Student: The target is the bacterial mRNA interferase HigB: MRIIKAATIREMAHDHPRAEMALVRWLRISKAARWRHLAEVRTAFRAADEVKVASGRTVVVFNIGGNKNRLIAAIHYNMGKLYVLGFMSHREYSLDRWKESL

The starting binder is a nanobody: DVQLQESGGGSVQAGGSLTLSCTASGLISSITRMGWYRQAPGKERELIATIIIGGPPRYKDSVQGRFIITRDNTGDNTKSTVTLQMNRLKPEDTAVYYCNTIGITGFRETWGQGTRVTVSS

Computed backbone of the complex, before any changes:
Amino acid sequence: MRIIKAATIREMAHDHPRAEMALVRWLRISKAARWRHLAEVRTAFRAADEVKVASGRTVVVFNIGGNKNRLIAAIHYNMGKLYVLGFMSHREYSLDRWKESL
Amino acid sequence: DVQLQESGGGSVQAGGSLTLSCTASGLISSITRMGWYRQAPGKERELIATIIIGGPPRYKDSVQGRFIITRDNTGDNTKSTVTLQMNRLKPEDTAVYYCNTIGITGFRETWGQGTRVTVSS
Repeated sequence: MRIIKAATIREMAHDHPRAEMALVRWLRISKAARWRHLAEVRTAFRAADEVKVASGRTVVVFNIGGNKNRLIAAIHYNMGKLYVLGFMSHREYSLDRWKESL
Repeated sequence: DVQLQESGGGSVQAGGSLTLSCTASGLISSITRMGWYRQAPGKERELIATIIIGGPPRYKDSVQGRFIITRDNTGDNTKSTVTLQMNRLKPEDTAVYYCNTIGITGFRETWGQGTRVTVSS
């Protein structure tokens, strides 16, 4: 997948040492993949889930570093593109505020 | 950090049009979503239009078909601008309108100071 923006994800990994290895692994796997639907995403990231947000959009949520962090993405399967929308702690994710903002 | 500058508010008769503008500057490379909220007197702030990277605009039902959010990516790479074209305005559209941005890390929000829109019957 083409990751938008991969440079920002690398900076984020550098700034979050506890999540760095998991983010670098996520980035490596996602860049090498050509996912056509959620079932293929789940082959690489078993806990990946689709979530419908307040605007009516559907996004994909990834676990990063076990249950410590969540990465939120919009995936355009037909274009082979993945847009990273957010990265947050499990605590921030569980507040559900992010759903109301998308 | 991100700084927001809003403009375009004012007073208009019912059936009229207004265009709001919001310009983000600073650390704009981290912005993944820009949106417009409004708060009518005595009501809670509500999300009315959003645009994310990699997705089409989305609207609250009450403004769908009347309001158009557009992200301007032309010109200056140090700024990001969104506009809200508001058509066929109604008295119930009277509110303070807020621009909002969300950054990628921690869903960090930045809010504009708000711009007042008054629609007279």

Where do they meet?

Tutor: Numbering each chain sequentially, the site centers on the target's strand from Tyr83 to Met88, flanked by helices. CDR1 touches target Leu85 and Ser101, and CDR2 reaches Arg57, His76 and Tyr83. In CDR3, binder Ile104 and Gly106 pair their backbones with target Phe87, while binder Phe107 rests against Met88, Trp98 and Leu102. All structures and binding effects here are predictions, not measurements.

Student: Each round mutates the best binder so far, the incumbent. What does Thr32→Gln/Ile52→Asp do?

Tutor: Predicted binding is sharply reduced, with no reliable pose. Both original residues lie against target Leu85, and Thr32 also hydrogen-bonds to its backbone. Polar replacements probably suit that greasy surface poorly. The starting design stays.

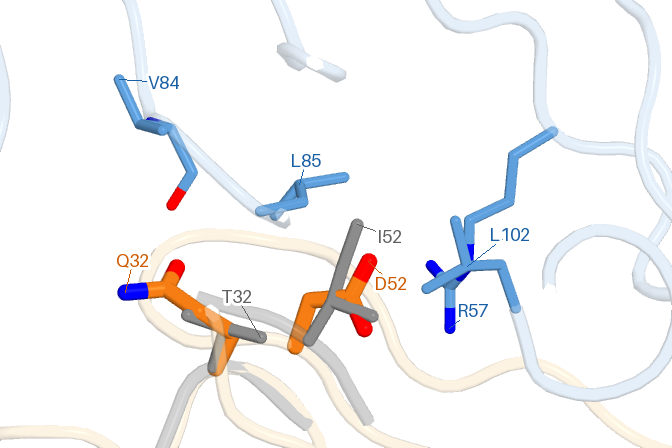
Ile52→Asp/Thr32→Gln overlaid on the earlier pose, with old side chains gray, new ones orange, and target residues, including Arg57 and Leu85, blue. Throughout, dashed lines are the polar contacts of just the one model drawn; some don't hold up in repeat predictions, and the text doesn't count them.

Student: And Ser29→Asp/Thr32→Val/Pro57→Ile?

Tutor: It strongly outperforms in silico and becomes the incumbent. Ser29 only grazed the target, whereas Asp29 hydrogen-bonds through its backbone to target Lys5. Val32 gives up threonine's hydrogen bond but still packs on target Leu85, suggesting that nonpolar contact suffices. Binder position 57 makes no lasting contact either way. Binder Ile104 gains target Met12, and Ile52 leaves target Arg57. No single mutation can take the credit.

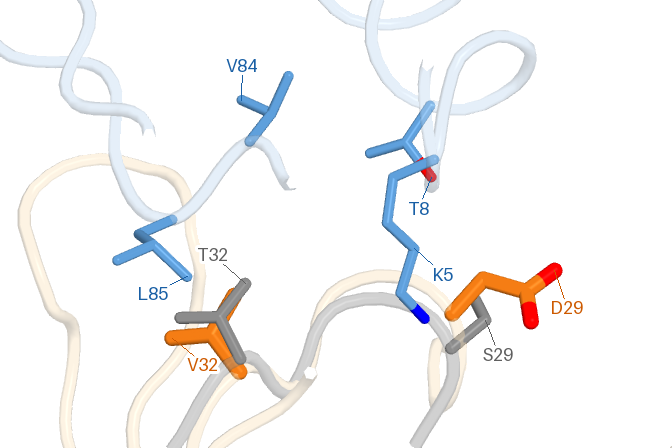
Thr32→Val and Ser29→Asp near target Lys5, Thr8 and Leu85.

Student: What about Asp29→Gly/Ile52→Lys?

Tutor: The modelled interface deteriorates badly, and no pose is dependable. Asp29 was bonded to target Lys5, and Ile52 sat against target Leu102. With aspartate and now lysine at 52 in rejected variants, I suspect that spot dislikes either charge.

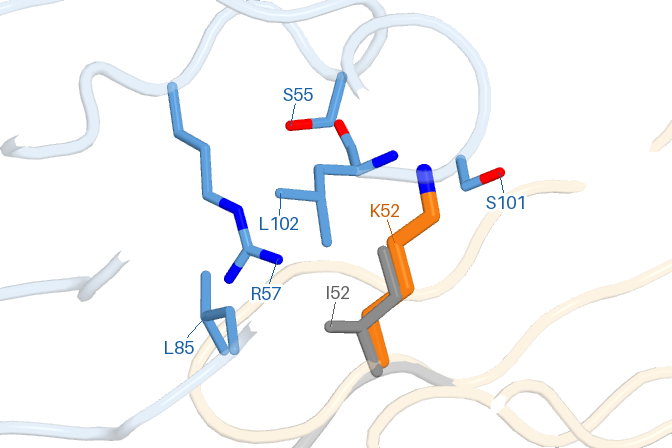
Ile52→Lys near target Arg57, Leu85 and Leu102.

Student: Asp29→Tyr/Gly54→Lys?

Tutor: The pair is computed to be highly unfavorable. Tyr29 loses the bond to target Lys5. Lys54 trades glycine's backbone bond to target His76 for one to Arg57, and packs on target Tyr83, which binder Ile53 loses. A long, positive side chain may crowd this turn.

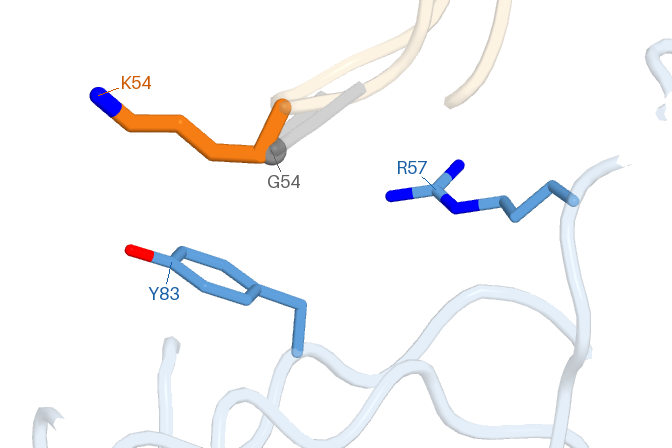
Gly54→Lys beside target Arg57 and Tyr83.

Student: How does Val32→Ala/Arg33→Asn/Ile53→Val fare?

Tutor: It underperforms heavily in silico, without a trustworthy pose. All three side chains shrink, plausibly weakening three holds on the target: Val32 on Leu85, Arg33 on the Ser101 backbone, and Ile53 on Lys5 and Tyr83. The incumbent stands.

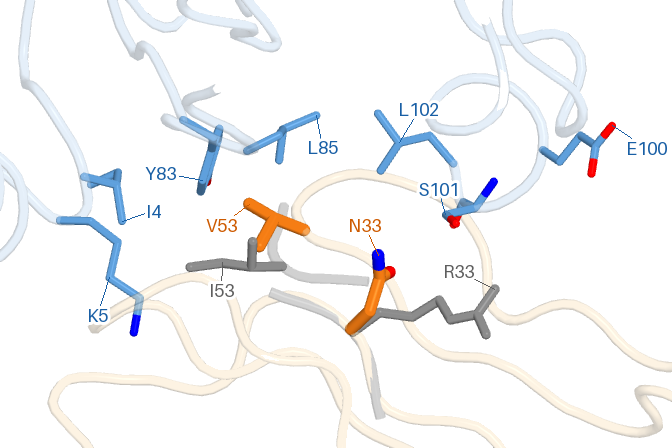
Ile53→Val/Arg33→Asn overlaid on the earlier pose, near target Lys5, Tyr83 and Ser101.

Student: And Asp29→Asn/Gly54→Ala?

Tutor: Predicted binding is essentially unchanged, so the incumbent stays. Asn29 loses the bond to target Lys5, and Ala54 swaps target His76 for Arg57 and Tyr83. Binder Ile53 and Ile104 gain target Leu85, while Arg33, Ile104 and Phe107 each lose a contact. The earlier tyrosine and lysine made similar exchanges at 29 and 54, so size or charge may explain the difference.

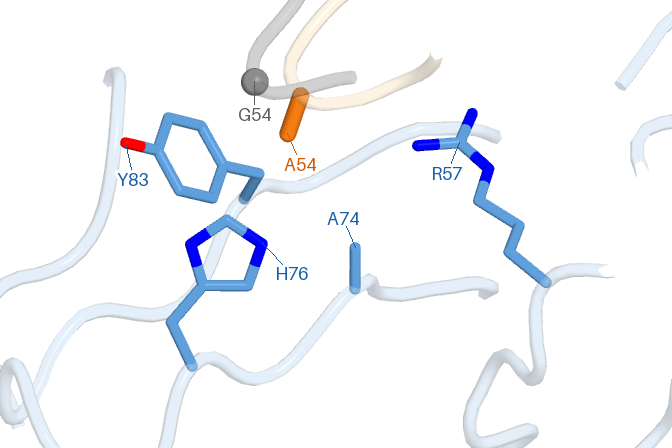
Gly54→Ala among target Arg57, His76 and Tyr83.

Student: What happens with Ile104→Met/Gly106→Lys?

Tutor: Predicted binding is reduced, and the pair is dropped. Met104 keeps target Thr8 and Met12 but loses Val84 and Gly86. Lys106 gains a salt bridge with target Glu92, yet both positions lose their backbone bonds to target Phe87. An exposed ion pair apparently cannot repay that strand pairing.

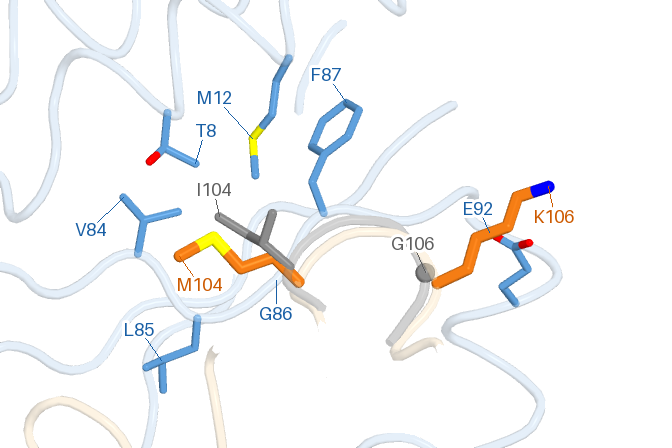
Ile104→Met/Gly106→Lys near target Met12, Phe87 and Glu92.

Student: Ser30→Arg/Ile53→Leu?

Tutor: The modelled interface improves, giving a new incumbent. Ser30 had no stable partner, but Arg30 forms a salt bridge with target Asp15. Leu53 keeps target Tyr83 and lets go of Lys5, which now forms a salt bridge with binder Asp29. Complementary charges are a likely reason, though the leucine may contribute.

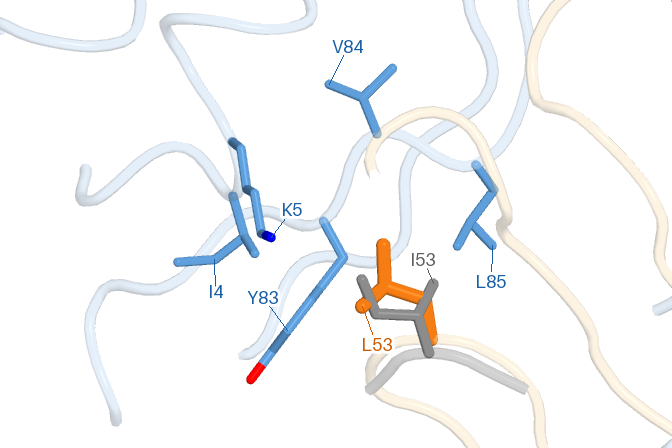
Ile53→Leu near target Lys5, Tyr83 and Leu85.

Student: How about Asp29→Ser/Arg30→Ser/Arg58→Lys?

Tutor: That underperforms in silico. The salt bridges to target Lys5 and Asp15 both vanish, and Ser29's hydrogen bonds to target Thr8 and Glu11 seem not to compensate. Lys58 touches target Ser55 as arginine did, pointing suspicion toward CDR1. Nothing is kept.

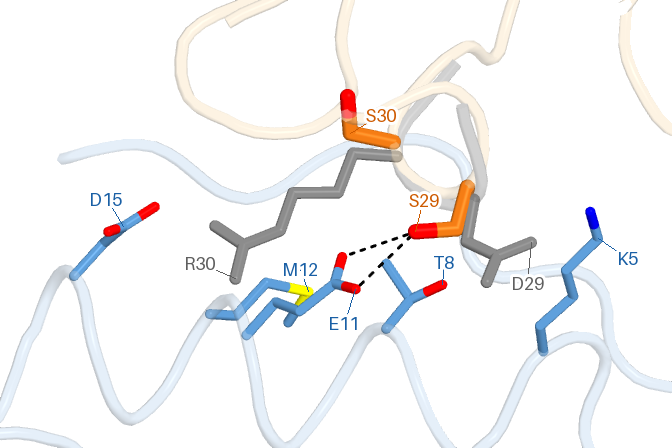
Asp29→Ser/Arg30→Ser near target Lys5, Thr8, Glu11 and Asp15.

Student: And Asp29→Tyr/Arg58→Ile?

Tutor: These are computed to be unfavorable. Tyr29 exchanges the salt bridge with target Lys5 for packing and a hydrogen bond at Glu11, and Ile58 still touches target Ser55. Binder Arg30 also gains a bridge to Glu11, and Leu53 and Ile104 add packing. Extra contacts evidently need not make a better design, and the incumbent remains.

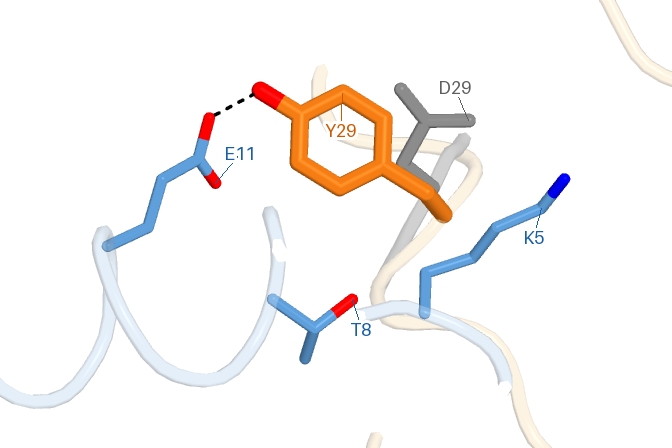
Asp29→Tyr near target Lys5, Thr8 and Glu11.

Student: What does Arg33→Tyr/Pro56→Gly/Arg58→Ser do?

Tutor: Predicted binding is greatly reduced, and the nanobody docks differently. The original residues held target Ser101, Arg57 and Ser55, respectively. Now Tyr33 lies on target Lys5, Ser58 lies on Glu11, and Gly56 just brushes Met12 and Phe87. Losing those holds along with proline's rigidity may unseat the binder.

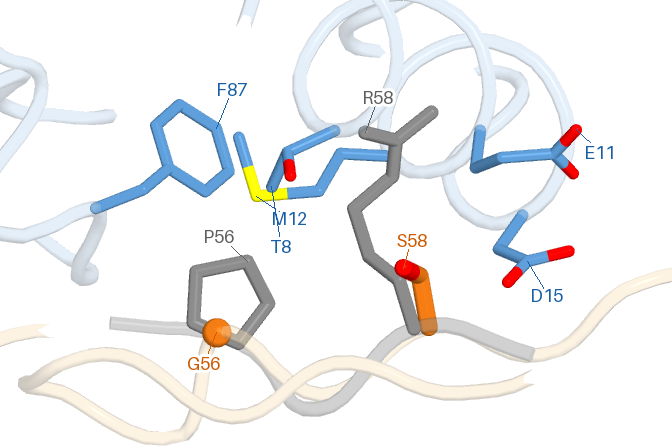
Arg58→Ser/Pro56→Gly, with the old binder overlaid on the new pose, near target Glu11, Met12 and Phe87.

Student: Asp29→Phe/Arg30→Ile/Arg58→Glu?

Tutor: The modelled interface deteriorates severely, leaving no credible pose. Hydrophobic residues at 29 and 30 cannot form the salt bridges to target Lys5 and Asp15. The charge reversal at 58, beside target Ser55, may also matter. The incumbent holds.

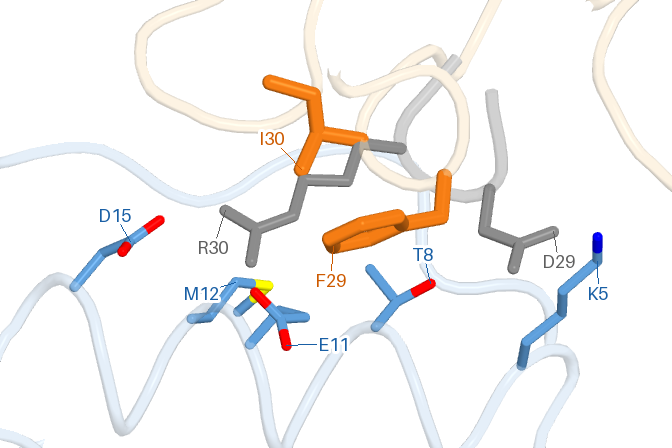
Arg30→Ile/Asp29→Phe near target Lys5, Glu11 and Asp15.

Student: What about Asp29→Ser/Gly54→Pro?

Tutor: It underperforms in silico and is set aside. Ser29 loses the bridge to target Lys5. Pro54 packs on target Tyr83 but lacks glycine's backbone bonds to Arg57 and His76, perhaps because proline restricts the turn and has no amide hydrogen. Binder Leu53 loses target Tyr83, and Arg33 loses target Ser101.

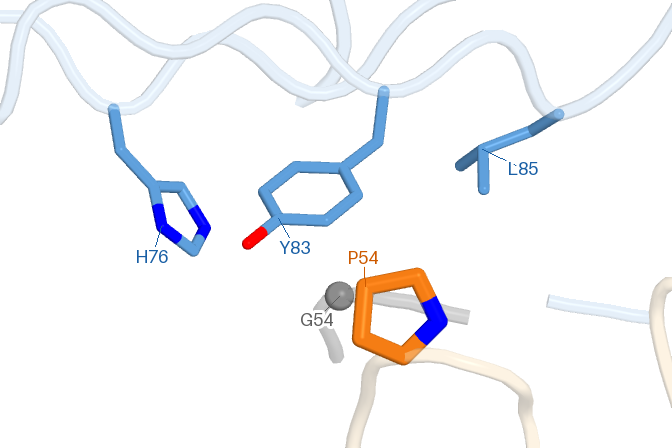
Gly54→Pro near target His76, Tyr83 and Leu85.

Student: And Arg30→Glu/Leu53→Tyr?

Tutor: The combination is computed to be very unfavorable. Glu30 loses the salt bridge and is probably repelled by target Asp15 and Glu11. Tyr53 adds target Ile4 and Lys5 to the Tyr83 contact, but binder Ile104 loses target Met12. The ring's own effect is unclear.

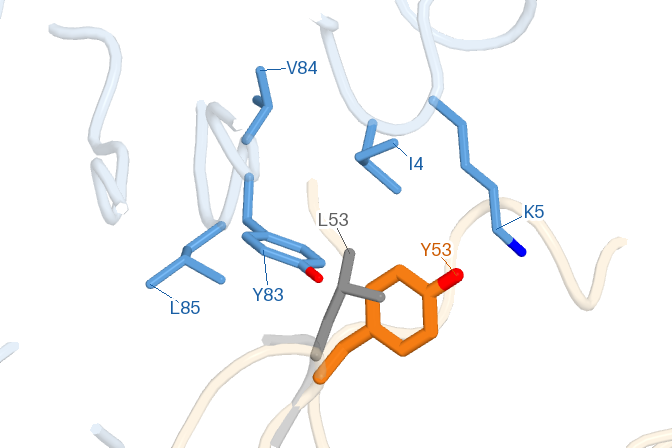
Leu53→Tyr near target Ile4, Lys5 and Tyr83.

Student: How does Arg30→Glu/Phe107→Leu fare?

Tutor: Predicted binding is drastically reduced, with no convincing pose, so the incumbent stays. Besides the same charge reversal, it removes a ring nestled among target Leu85, Gly86, Met88, Trp98, Ser101 and Leu102. Leucine may underfill that hollow, although Glu30 could account for much of the loss.

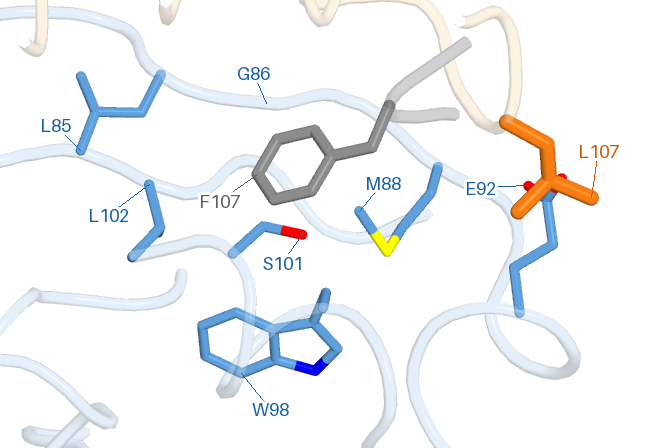
Phe107→Leu overlaid on the earlier pose, among target Met88, Trp98 and Leu102.

Student: And Gly55→Leu/Gly106→Asn?

Tutor: It outperforms in silico and takes over as incumbent. Gly55 hardly reached target Arg57, while Leu55 packs against Arg57, Ala74 and Leu85. Asn106 adds target Met88 and Glu92 while preserving the backbone pairing with Phe87, unlike the earlier lysine variant. Both seem to fill vacant space, and either could drive the gain.

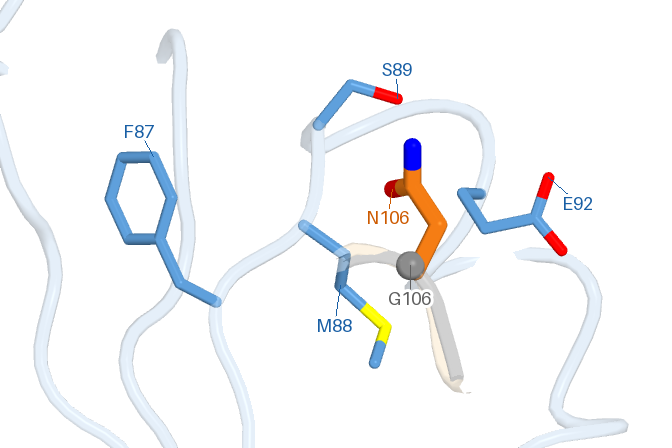
Gly106→Asn beside target Phe87, Met88 and Glu92.

Student: Which design is best overall?

Tutor: That one, with a confidently modelled interface and predicted binding far better than at the start. It carries Ser29→Asp/Ser30→Arg/Thr32→Val/Ile53→Leu/Gly55→Leu/Pro57→Ile/Gly106→Asn.

Its sequence is: DVQLQESGGGSVQAGGSLTLSCTASGLIDRIVRMGWYRQAPGKERELIATIILGLPIRYKDSVQGRFIITRDNTGDNTKSTVTLQMNRLKPEDTAVYYCNTIGITNFRETWGQGTRVTVSS

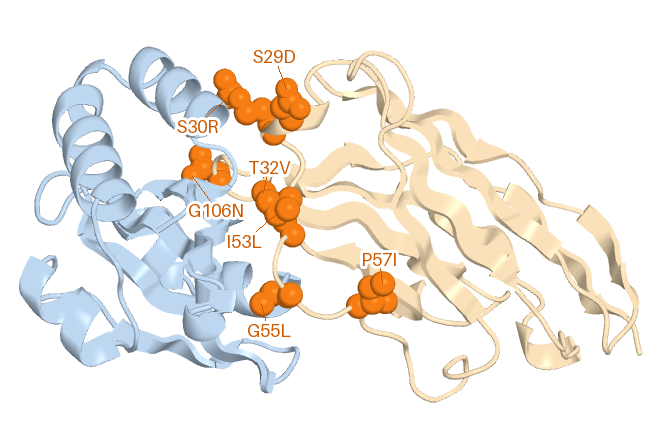
The final complex, with the target pale blue, the binder pale orange, and side chains that differ from the start as orange spheres.

Student: So what does this target want from a binder?

Tutor: Mutations always came in groups, so individual preferences are inferred. The predictions favor a nonpolar core: binder Val32, Leu53 and Leu55 around target Leu85, Ile52 against target Leu102, and an aromatic Phe107 beside target Met88 and Trp98. They favor Ile104 with asparagine or glycine at 106, keeping the backbone paired with target Phe87.

At the rim, they favor a positive Arg30 facing target Glu11 and Asp15, and, less firmly, a negative Asp29 facing target Lys5. The best design also retains Arg33 reaching the target's Ser101 backbone, a small residue at 54, and Pro56 and Arg58 against target Arg57 and Ser55.

They disfavor charge at 52, an acid at 30, lysine or proline at 54, shrinking the core side chains, and trading backbone pairing for an exposed salt bridge.